Q: The target is a bacterial transferase hexapeptide repeat containing protein.

Target sequence: MLLCIASIDHWLDNVTVKFRQAYFPIKYRLGSCGTNTVFGKGISIEGIGNNIYLGNNVRIGDNVKIICTNESSKIYIGDNSIIYFGSCIDTGPGGSINLGANNTINPYCVIYGHGGLTTGRYVRIASHTVIIPANHIYKDPHKLIAKQGLSKKGIKIEDNVWIGTGSRILDGVNIGHGSVIGAGAVVTKPVPPMAVVTGVPAKIIKMRSE

Starting minibinder: MSTPENDEEFAEFLRDFVETDPNPDEPPVDWLRRALSAMYPGDEELADLLDDLAEWSIEDQRRFRDAMLA

Backbone model:
């Protein structure tokens, strides 16, 4: 019977969403999962589920990977935030990722948490962005880089920031509220509020208040 | 005829379309397989999730069922 094929397909997709909505918080023993929070297909959650806290109306897109590495690691995703398909949220050992409310992480981002990542509200992170709050230390030319450890200063992104596609946000950076990071930028230094930065390394090209 | 527009409507619609006869003594996953088998012939991810759910304790299966039907 083909009378309602389009309606049946839409209806079945909604039932599978409800199934995952009920399934994943129990399977992974999540620390919290708010109302109306939904999970896409093919997601992977690894590590310490009890240290993962999802707010209300959070959307975890298809093929998203979430890694809360050990007991010292924590993940918070605030209300109404969306993690689009293919993105990876990975605390690293002892790291933390605290995403505020109303954030959008577009497809295929890699968000690390080694030295700590915090974001404010209404942050827009465009596709293929990498945020990495860690650096390998390489100061000793007589030792392998792999054996010199990491610096983990952390990264803070304030409210209402737009990070353009393909950006790299490096360890120790604070991005001030209302700032715009141009596509493909490599941010190595603090960005003051309301600044527009572009390039490799990123430089201020204007202020939004101007 | 109308397409469900929210989770509660989908749960009610599913119960209306799938001949289900809940048996309080059966594991919840058995009810879900019976209720959903005709509707999901090609959804391999849902089938895999149901297989995994079947290995949960009966208490966890009940928690899942109650959450899904709420």
């Amino acid at each position: 019977m083909l009378l309602c094929i389009a309606s049946i397909d839409h209806w079945l997709d909604n039932v599978t969403v409800k199934f995952r909505q009920a399934y994943f918080p129990i399977k992974y023993r999540l620390g919290s999962c708010g109302t109306n929070t939904v999970f896409g297909k093919g997601i992977s959650i690894e590590g310490i589920g009890n240290n993962i806290y999802l707010g209300n109306n959070v959307r975890i897109g298809d093929n998203v990977k979430i890694i809360c590495t050990n007991e010292s690691s924590k993940i918070y995703i605030g209300d109404n935030s969306i993690i689009y398909f293919g993105s990876c949220i990975d605390t690293g050992p002892g790291g933390s990722i605290n995403l505020g409310a109303n954030n959008t992480i577009n497809p295929y981002c890699v968000i690390y948490g080694h030295g700590g990542l915090t974001t404010g509200r209404y942050v827009r992170i465009a596709s293929h962005t990498v945020i990495i709050p860690a650096n390998h230390i390489y100061k000793d030319p007589h030792k392998l880089i792999a054996k010199q450890g990491l610096s983990k200063k952390g990264i803070k992104i304030e409210d209402n920031v737009w990070i353009g596609t393909g950006s790299r946000i490096l360890d120790g950076v604070n991005i001030g509220h209302g700032s715009v990071i141009g596509a493909g930028a490599v941010v190595t230094k603090p960005v003051p509020p309301m600044a527009v930065v572009t390039g490799v390394p990123a430089k201020i090209i204007k202020m939004r208040s101007e | 005829m109308s397409t469900p527009e929210n989770d509660e409507e989908f749960a009610e619609f599913l119960r209306d379309f799938v001949e289900t006869d809940p048996n309080p003594d059966e594991p919840p996953v058995d009810w879900l397989r019976r209720a959903l088998s005709a509707m999901y012939p090609g959804d391999e991810e849902l089938a895999d999730l149901l297989d995994d759910l079947a290995e949960w304790s009966i208490e966890d299966q009940r928690r899942f069922r109650d959450a899904m039907l709420a």

A: All structures and binding outcomes here are computed predictions, not measurements.

Q: The binder's Glu45 touches the target's Lys41, its Leu49 lies against target Phe19 and Tyr23, and its Arg63 sits near target Arg29. Is E45F+L49V+R63S likely to make the binder stickier?

A: No, likely less sticky, with no reliable placement on the target. Losing an acid beside a lysine or shortening residue 49 could hurt, but the changes cannot be separated. The starting design stays the template.

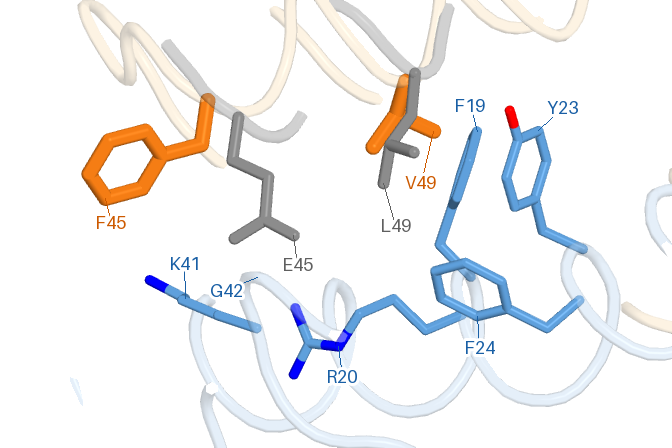
E45F and L49V near target Phe19, Tyr23 and Lys41, with old side chains gray, new ones orange and target residues blue. Here and below, any dashes link polar atoms that lie close in one sampled model; a bond that most other predictions lack is treated as absent in the text.

Q: Binder Leu14 has no steady contact, Leu50 rests on target Phe19, and Ala67 grazes target Lys18 and Ala22. How does L14M+L50R+A67G bind compared with the template?

A: It is predicted to bind more weakly, without a clear pose. Arginine may suit that greasy spot poorly, and glycine may loosen its helix.

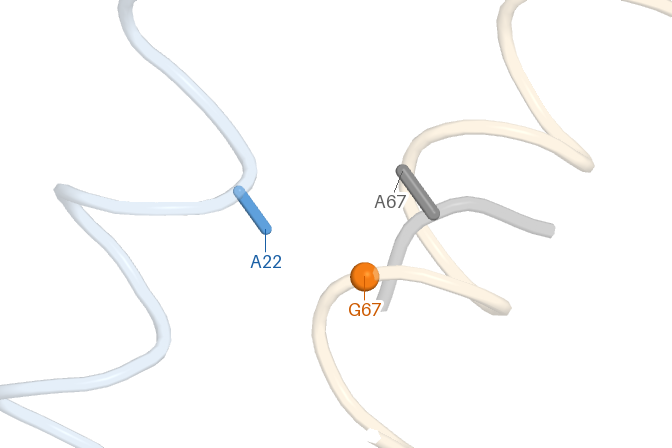
A67G beside target Ala22.

Q: Binder Met68 lies across target Lys18, Phe19 and Ala22, with a backbone hydrogen bond to Lys18. Does M68S favour binding or disfavour it?

A: It strongly disfavours predicted binding, leaving no dependable pose. Serine is probably too short and polar to cover this patch.

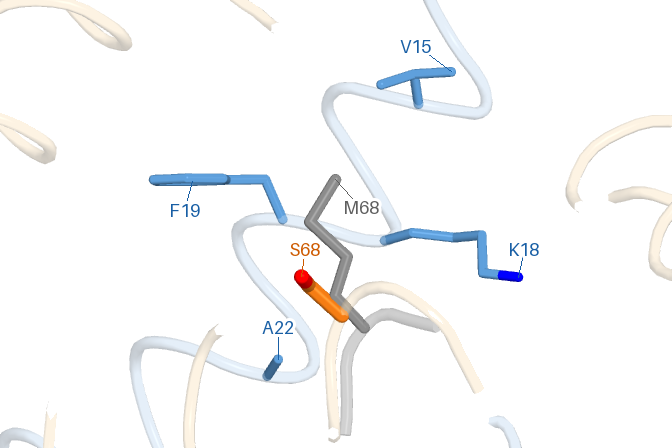
M68S with target Val15, Lys18, Phe19 and Ala22.

Q: Binder Phe17 makes no lasting contact. After F17Q, is binding more or less avid?

A: Apparently neither; predicted binding looks unchanged. Glutamine also stays off the target, and the template stands.

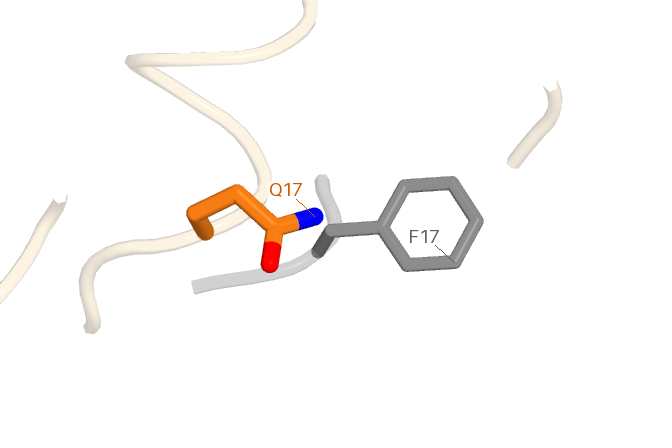
F17Q, with no target residue close enough to draw.

Q: Binder Thr3 has no steady partner, Arg63 is near target Arg29, and Phe64 nestles against target Phe19, Ala22 and Tyr23. Should I expect T3S+R63E+F64Y to boost binding?

A: No, expect a decline. Ser3 touches target Trp11, Glu63 forms a salt bridge with Arg29, and Tyr64 keeps the ring's contacts while hydrogen bonding to Phe19's backbone. However, binder Phe10 loses target Trp11, and binder Asp60 loses target Ile26. Attractive new pairings may come at the expense of existing packing.

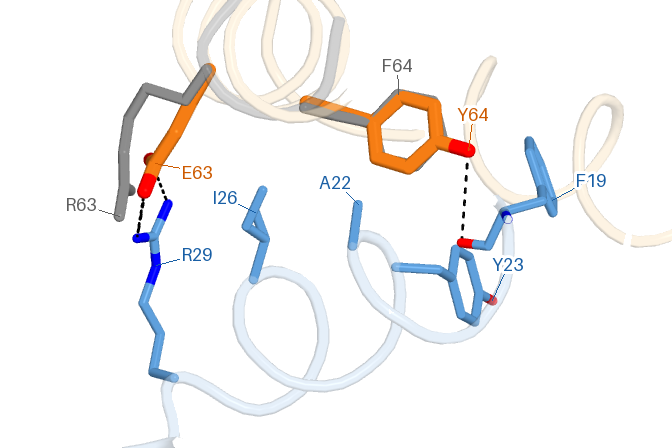
F64Y and R63E with target Phe19, Tyr23, Ile26 and Arg29.

Q: Binder Phe13 has no stable contact, Leu53 brushes target Phe19, and Asp60 touches target Ile26 and forms a salt bridge with Arg29. Is F13R+L53N+D60Q harmful or helpful?

A: Very harmful in the prediction, which finds no convincing pose. Glutamine cannot supply the salt bridge, and replacing the hydrophobic residues may also disturb the binder's core.

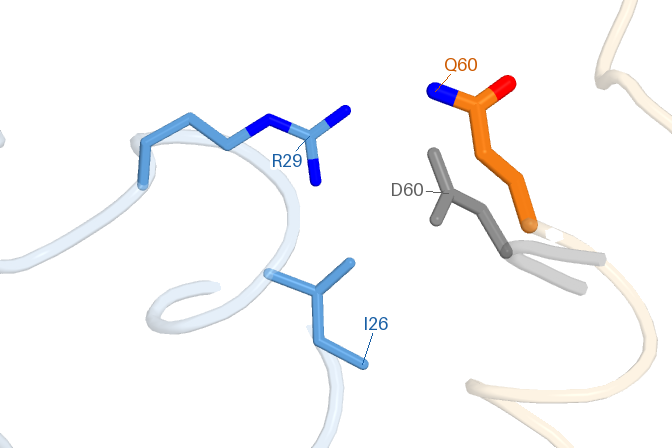
D60Q with target Ile26 and Arg29.

Q: Binder Phe10, in the first helix, leans on target Trp11 and Val15. Is F10I likely to make the binder stickier?

A: Yes, likely stickier, and this mutant becomes the template. Ile10 touches target Trp11 and Asn14, while binder Asp52 stops packing against target Tyr23. A compact, branched side chain may fit better here, though the contacts give no clear explanation.

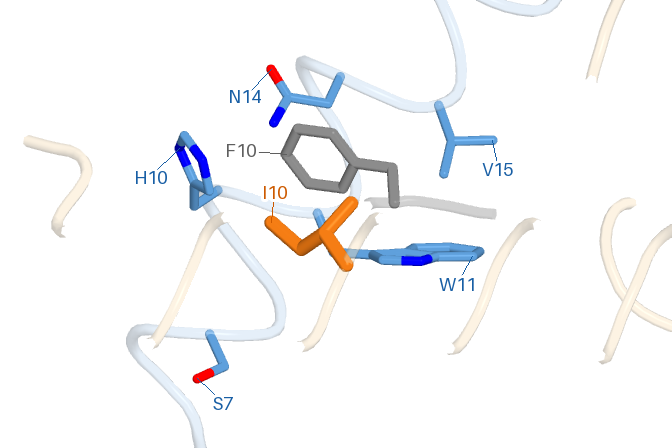
F10I with target Trp11, Asn14 and Val15.

Q: Binder Phe13 still has no regular partner, Arg63 touches target Ile26 near Arg29, and Phe64 covers target Phe19, Ala22 and Tyr23. How does F13M+R63L+F64R compare with the template?

A: It is predicted to bind far more weakly, with no trustworthy pose. Putting a charge where an aromatic ring meets a hydrophobic patch is a plausible cause, though the other changes may contribute.

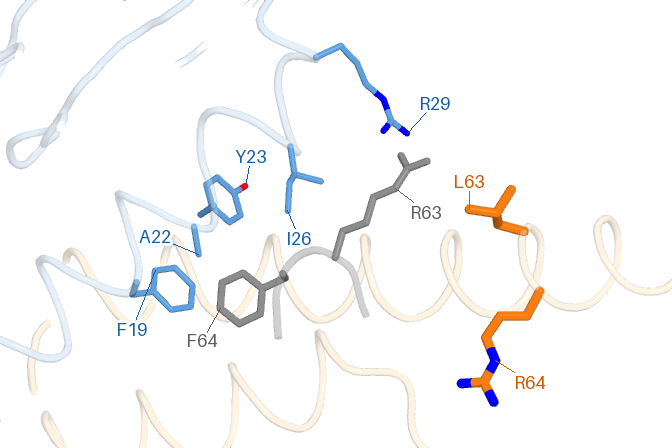
F64R and R63L with target Phe19, Ala22, Tyr23, Ile26 and Arg29.

Q: Binder Asp60, in the last helix, meets target Ile26 and pairs with Arg29. Does D60V alone favour binding or disfavour it?

A: It heavily disfavours modelled binding, and the pose becomes uncertain. Valine, like the earlier glutamine, lacks a negative charge, which suggests that the salt bridge matters.

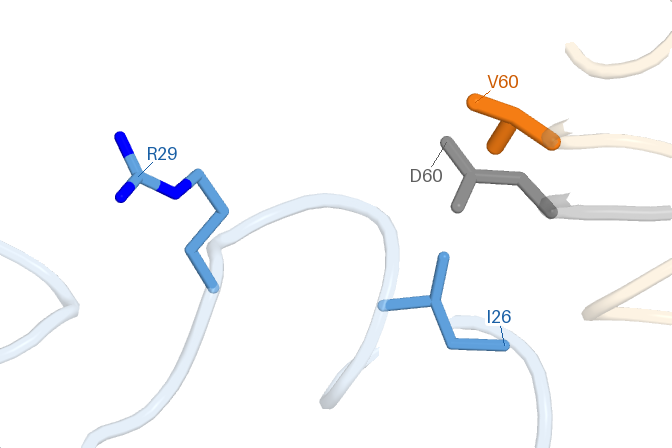
D60V with target Ile26 and Arg29.

Q: With binder Met68 spanning target Lys18, Phe19 and Ala22, does M68Q bind more or less avidly?

A: Less avidly, the prediction suggests. The binder shifts, and of that patch Gln68 reaches only Phe19. Binder Asp7 gains target Lys18, but binder Glu45 loses target Lys41 and Gly42, and binder Leu49 loses Phe19. Taken with serine, this suggests position 68 needs hydrophobic character as well as length.

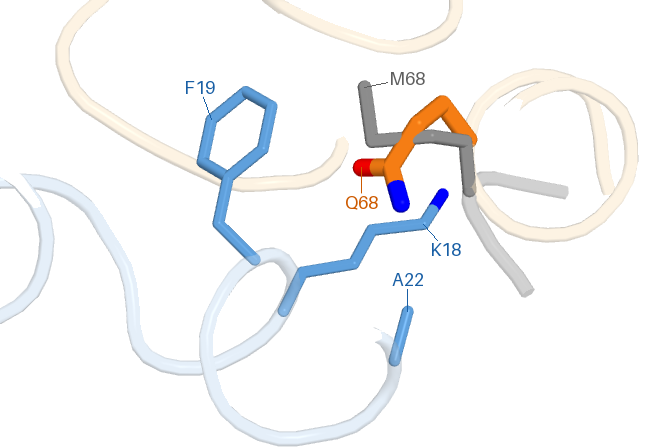
M68Q with target Lys18, Phe19 and Ala22.

Q: Binder Leu49, in the third helix, rests against target Phe19 and Tyr23. Should I expect L49Q to boost binding?

A: Yes, a boost is likely, and the change joins the template. Gln49 touches the same rings, so the contacts do not explain the gain. Perhaps its methylene groups preserve the packing while its amide tolerates water.

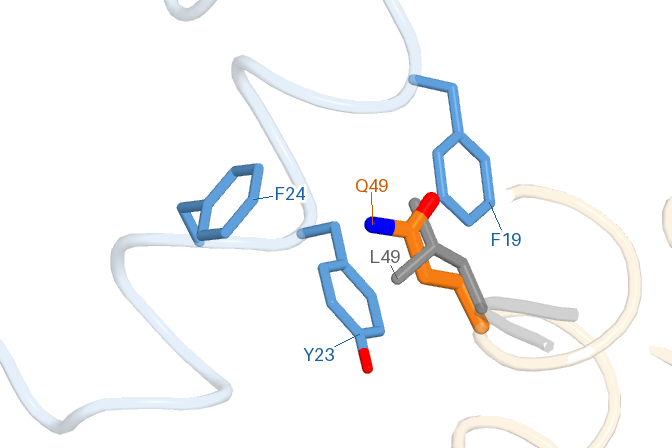
L49Q with target Phe19, Tyr23 and Phe24.

Q: Pro27, Pro28 and Ala38, in the binder's second helix, have no steady target contacts. Is P27N+P28F+A38Q harmful or helpful?

A: Helpful, according to the prediction, and all three are carried forward. None of the new residues holds on to the target, but binder Phe13 and Leu36 now reach target Val15. The changes may adjust how the helices sit together, though none can be credited individually.

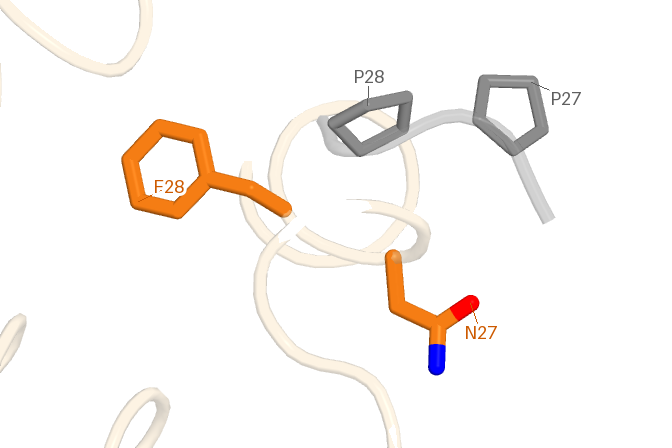
P27N and P28F, with no target residue near enough to show.

Q: Binder Glu45 touches target Lys41 and hydrogen bonds to the backbone of target Gly42. Is E45D likely to make the binder stickier?

A: No, likely unchanged, so the template keeps glutamate. Asp45 retains those contacts and adds a salt bridge to target Arg20, which binder Asp43 and Gln49 also engage. Such polar contacts may gain little over contact with water.

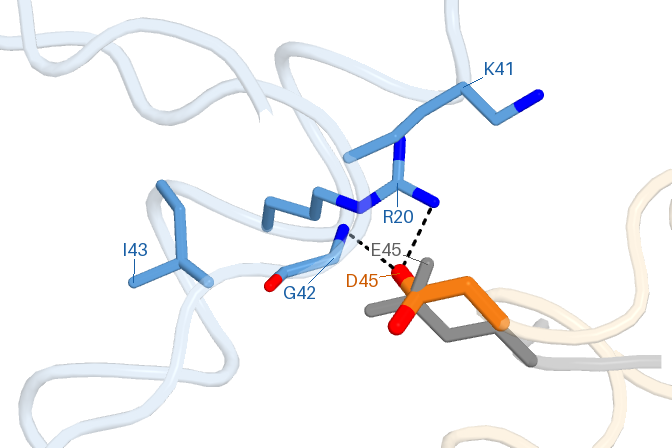
E45D with target Arg20, Lys41 and Gly42.

Q: Binder Pro4 shares a backbone hydrogen bond with target Val15, and Leu50 touches target Phe19. Binder Asp52 hydrogen bonds to target Tyr23, and both packs and pairs with target Lys27. How does P4L+L50V+D52E bind compared with the template?

A: Far more weakly, in the model. Leu4 has no steady contact, Val50 still touches Phe19, and Glu52 keeps the polar bonds but loses the packing on Lys27. Binder Phe13 leaves Val15, although binder Leu32 and Leu53 gain Phe19. Losing proline's rigidity may matter, but no change is isolated.

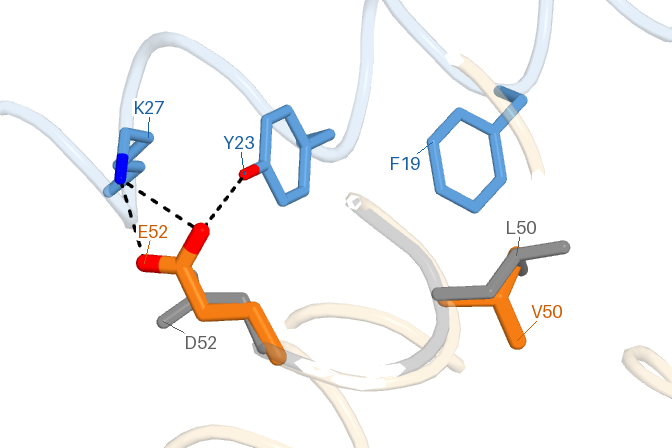
D52E and L50V with target Phe19, Tyr23 and Lys27.

Q: Binder Ile10 now sits against target Asn14, Val15 and Lys18. Does I10L favour binding or disfavour it?

A: It disfavours predicted binding, so isoleucine stays. Leu10 touches target Leu12 and Val15. Binder Leu32 and Leu53 gain target Phe19, but binder Phe13 loses Val15, binder Leu36 loses Phe19, and binder Asp43 loses its salt bridge to target Lys41. Since isoleucine outdoes both leucine and phenylalanine, shape probably counts beyond hydrophobicity.

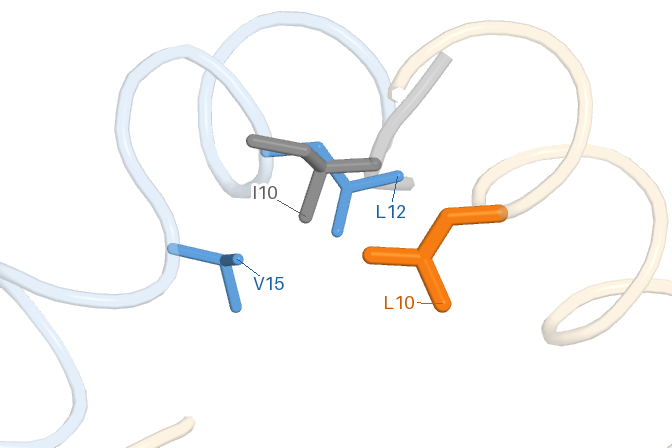
I10L with target Leu12 and Val15.

Q: Which design is best overall?

A: The one carrying F10I+P27N+P28F+A38Q+L49Q, which is predicted to bind far better than the start.

Final sequence: MSTPENDEEIAEFLRDFVETDPNPDENFVDWLRRALSQMYPGDEELADQLDDLAEWSIEDQRRFRDAMLA

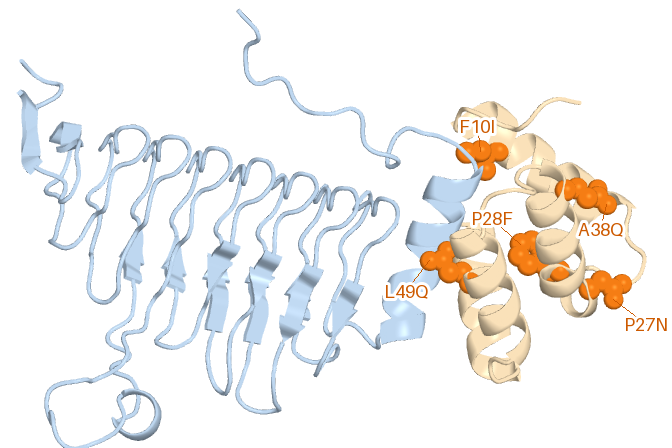
The final complex, with the target pale blue, the binder pale orange and side chains that differ from the start as orange spheres.

Q: What does this target want from a binder?

A: The predictions favour hydrophobic cover along the target's helical face at Val15, Phe19, Ala22, Tyr23 and Ile26. The binder supplies it through Ile10, Phe13, Leu36, Tyr40, Leu46, Leu50, Trp56, Phe64 and Met68, with polar Gln49 preferred to leucine at its position. Around that cover, the favoured design sets binder acids against target bases: Asp60 with Arg29, Asp52 with Lys27, and Asp43 and Glu45 with Lys41.

Single changes argue for isoleucine at binder position 10, an acid at 60 and a long hydrophobic side chain at 68. Support for keeping Pro4, Leu50 and Phe64 comes only from combined changes. The predictions advise against polar residues at 68, neutralising Asp60, and assuming that an extra salt bridge will strengthen binding.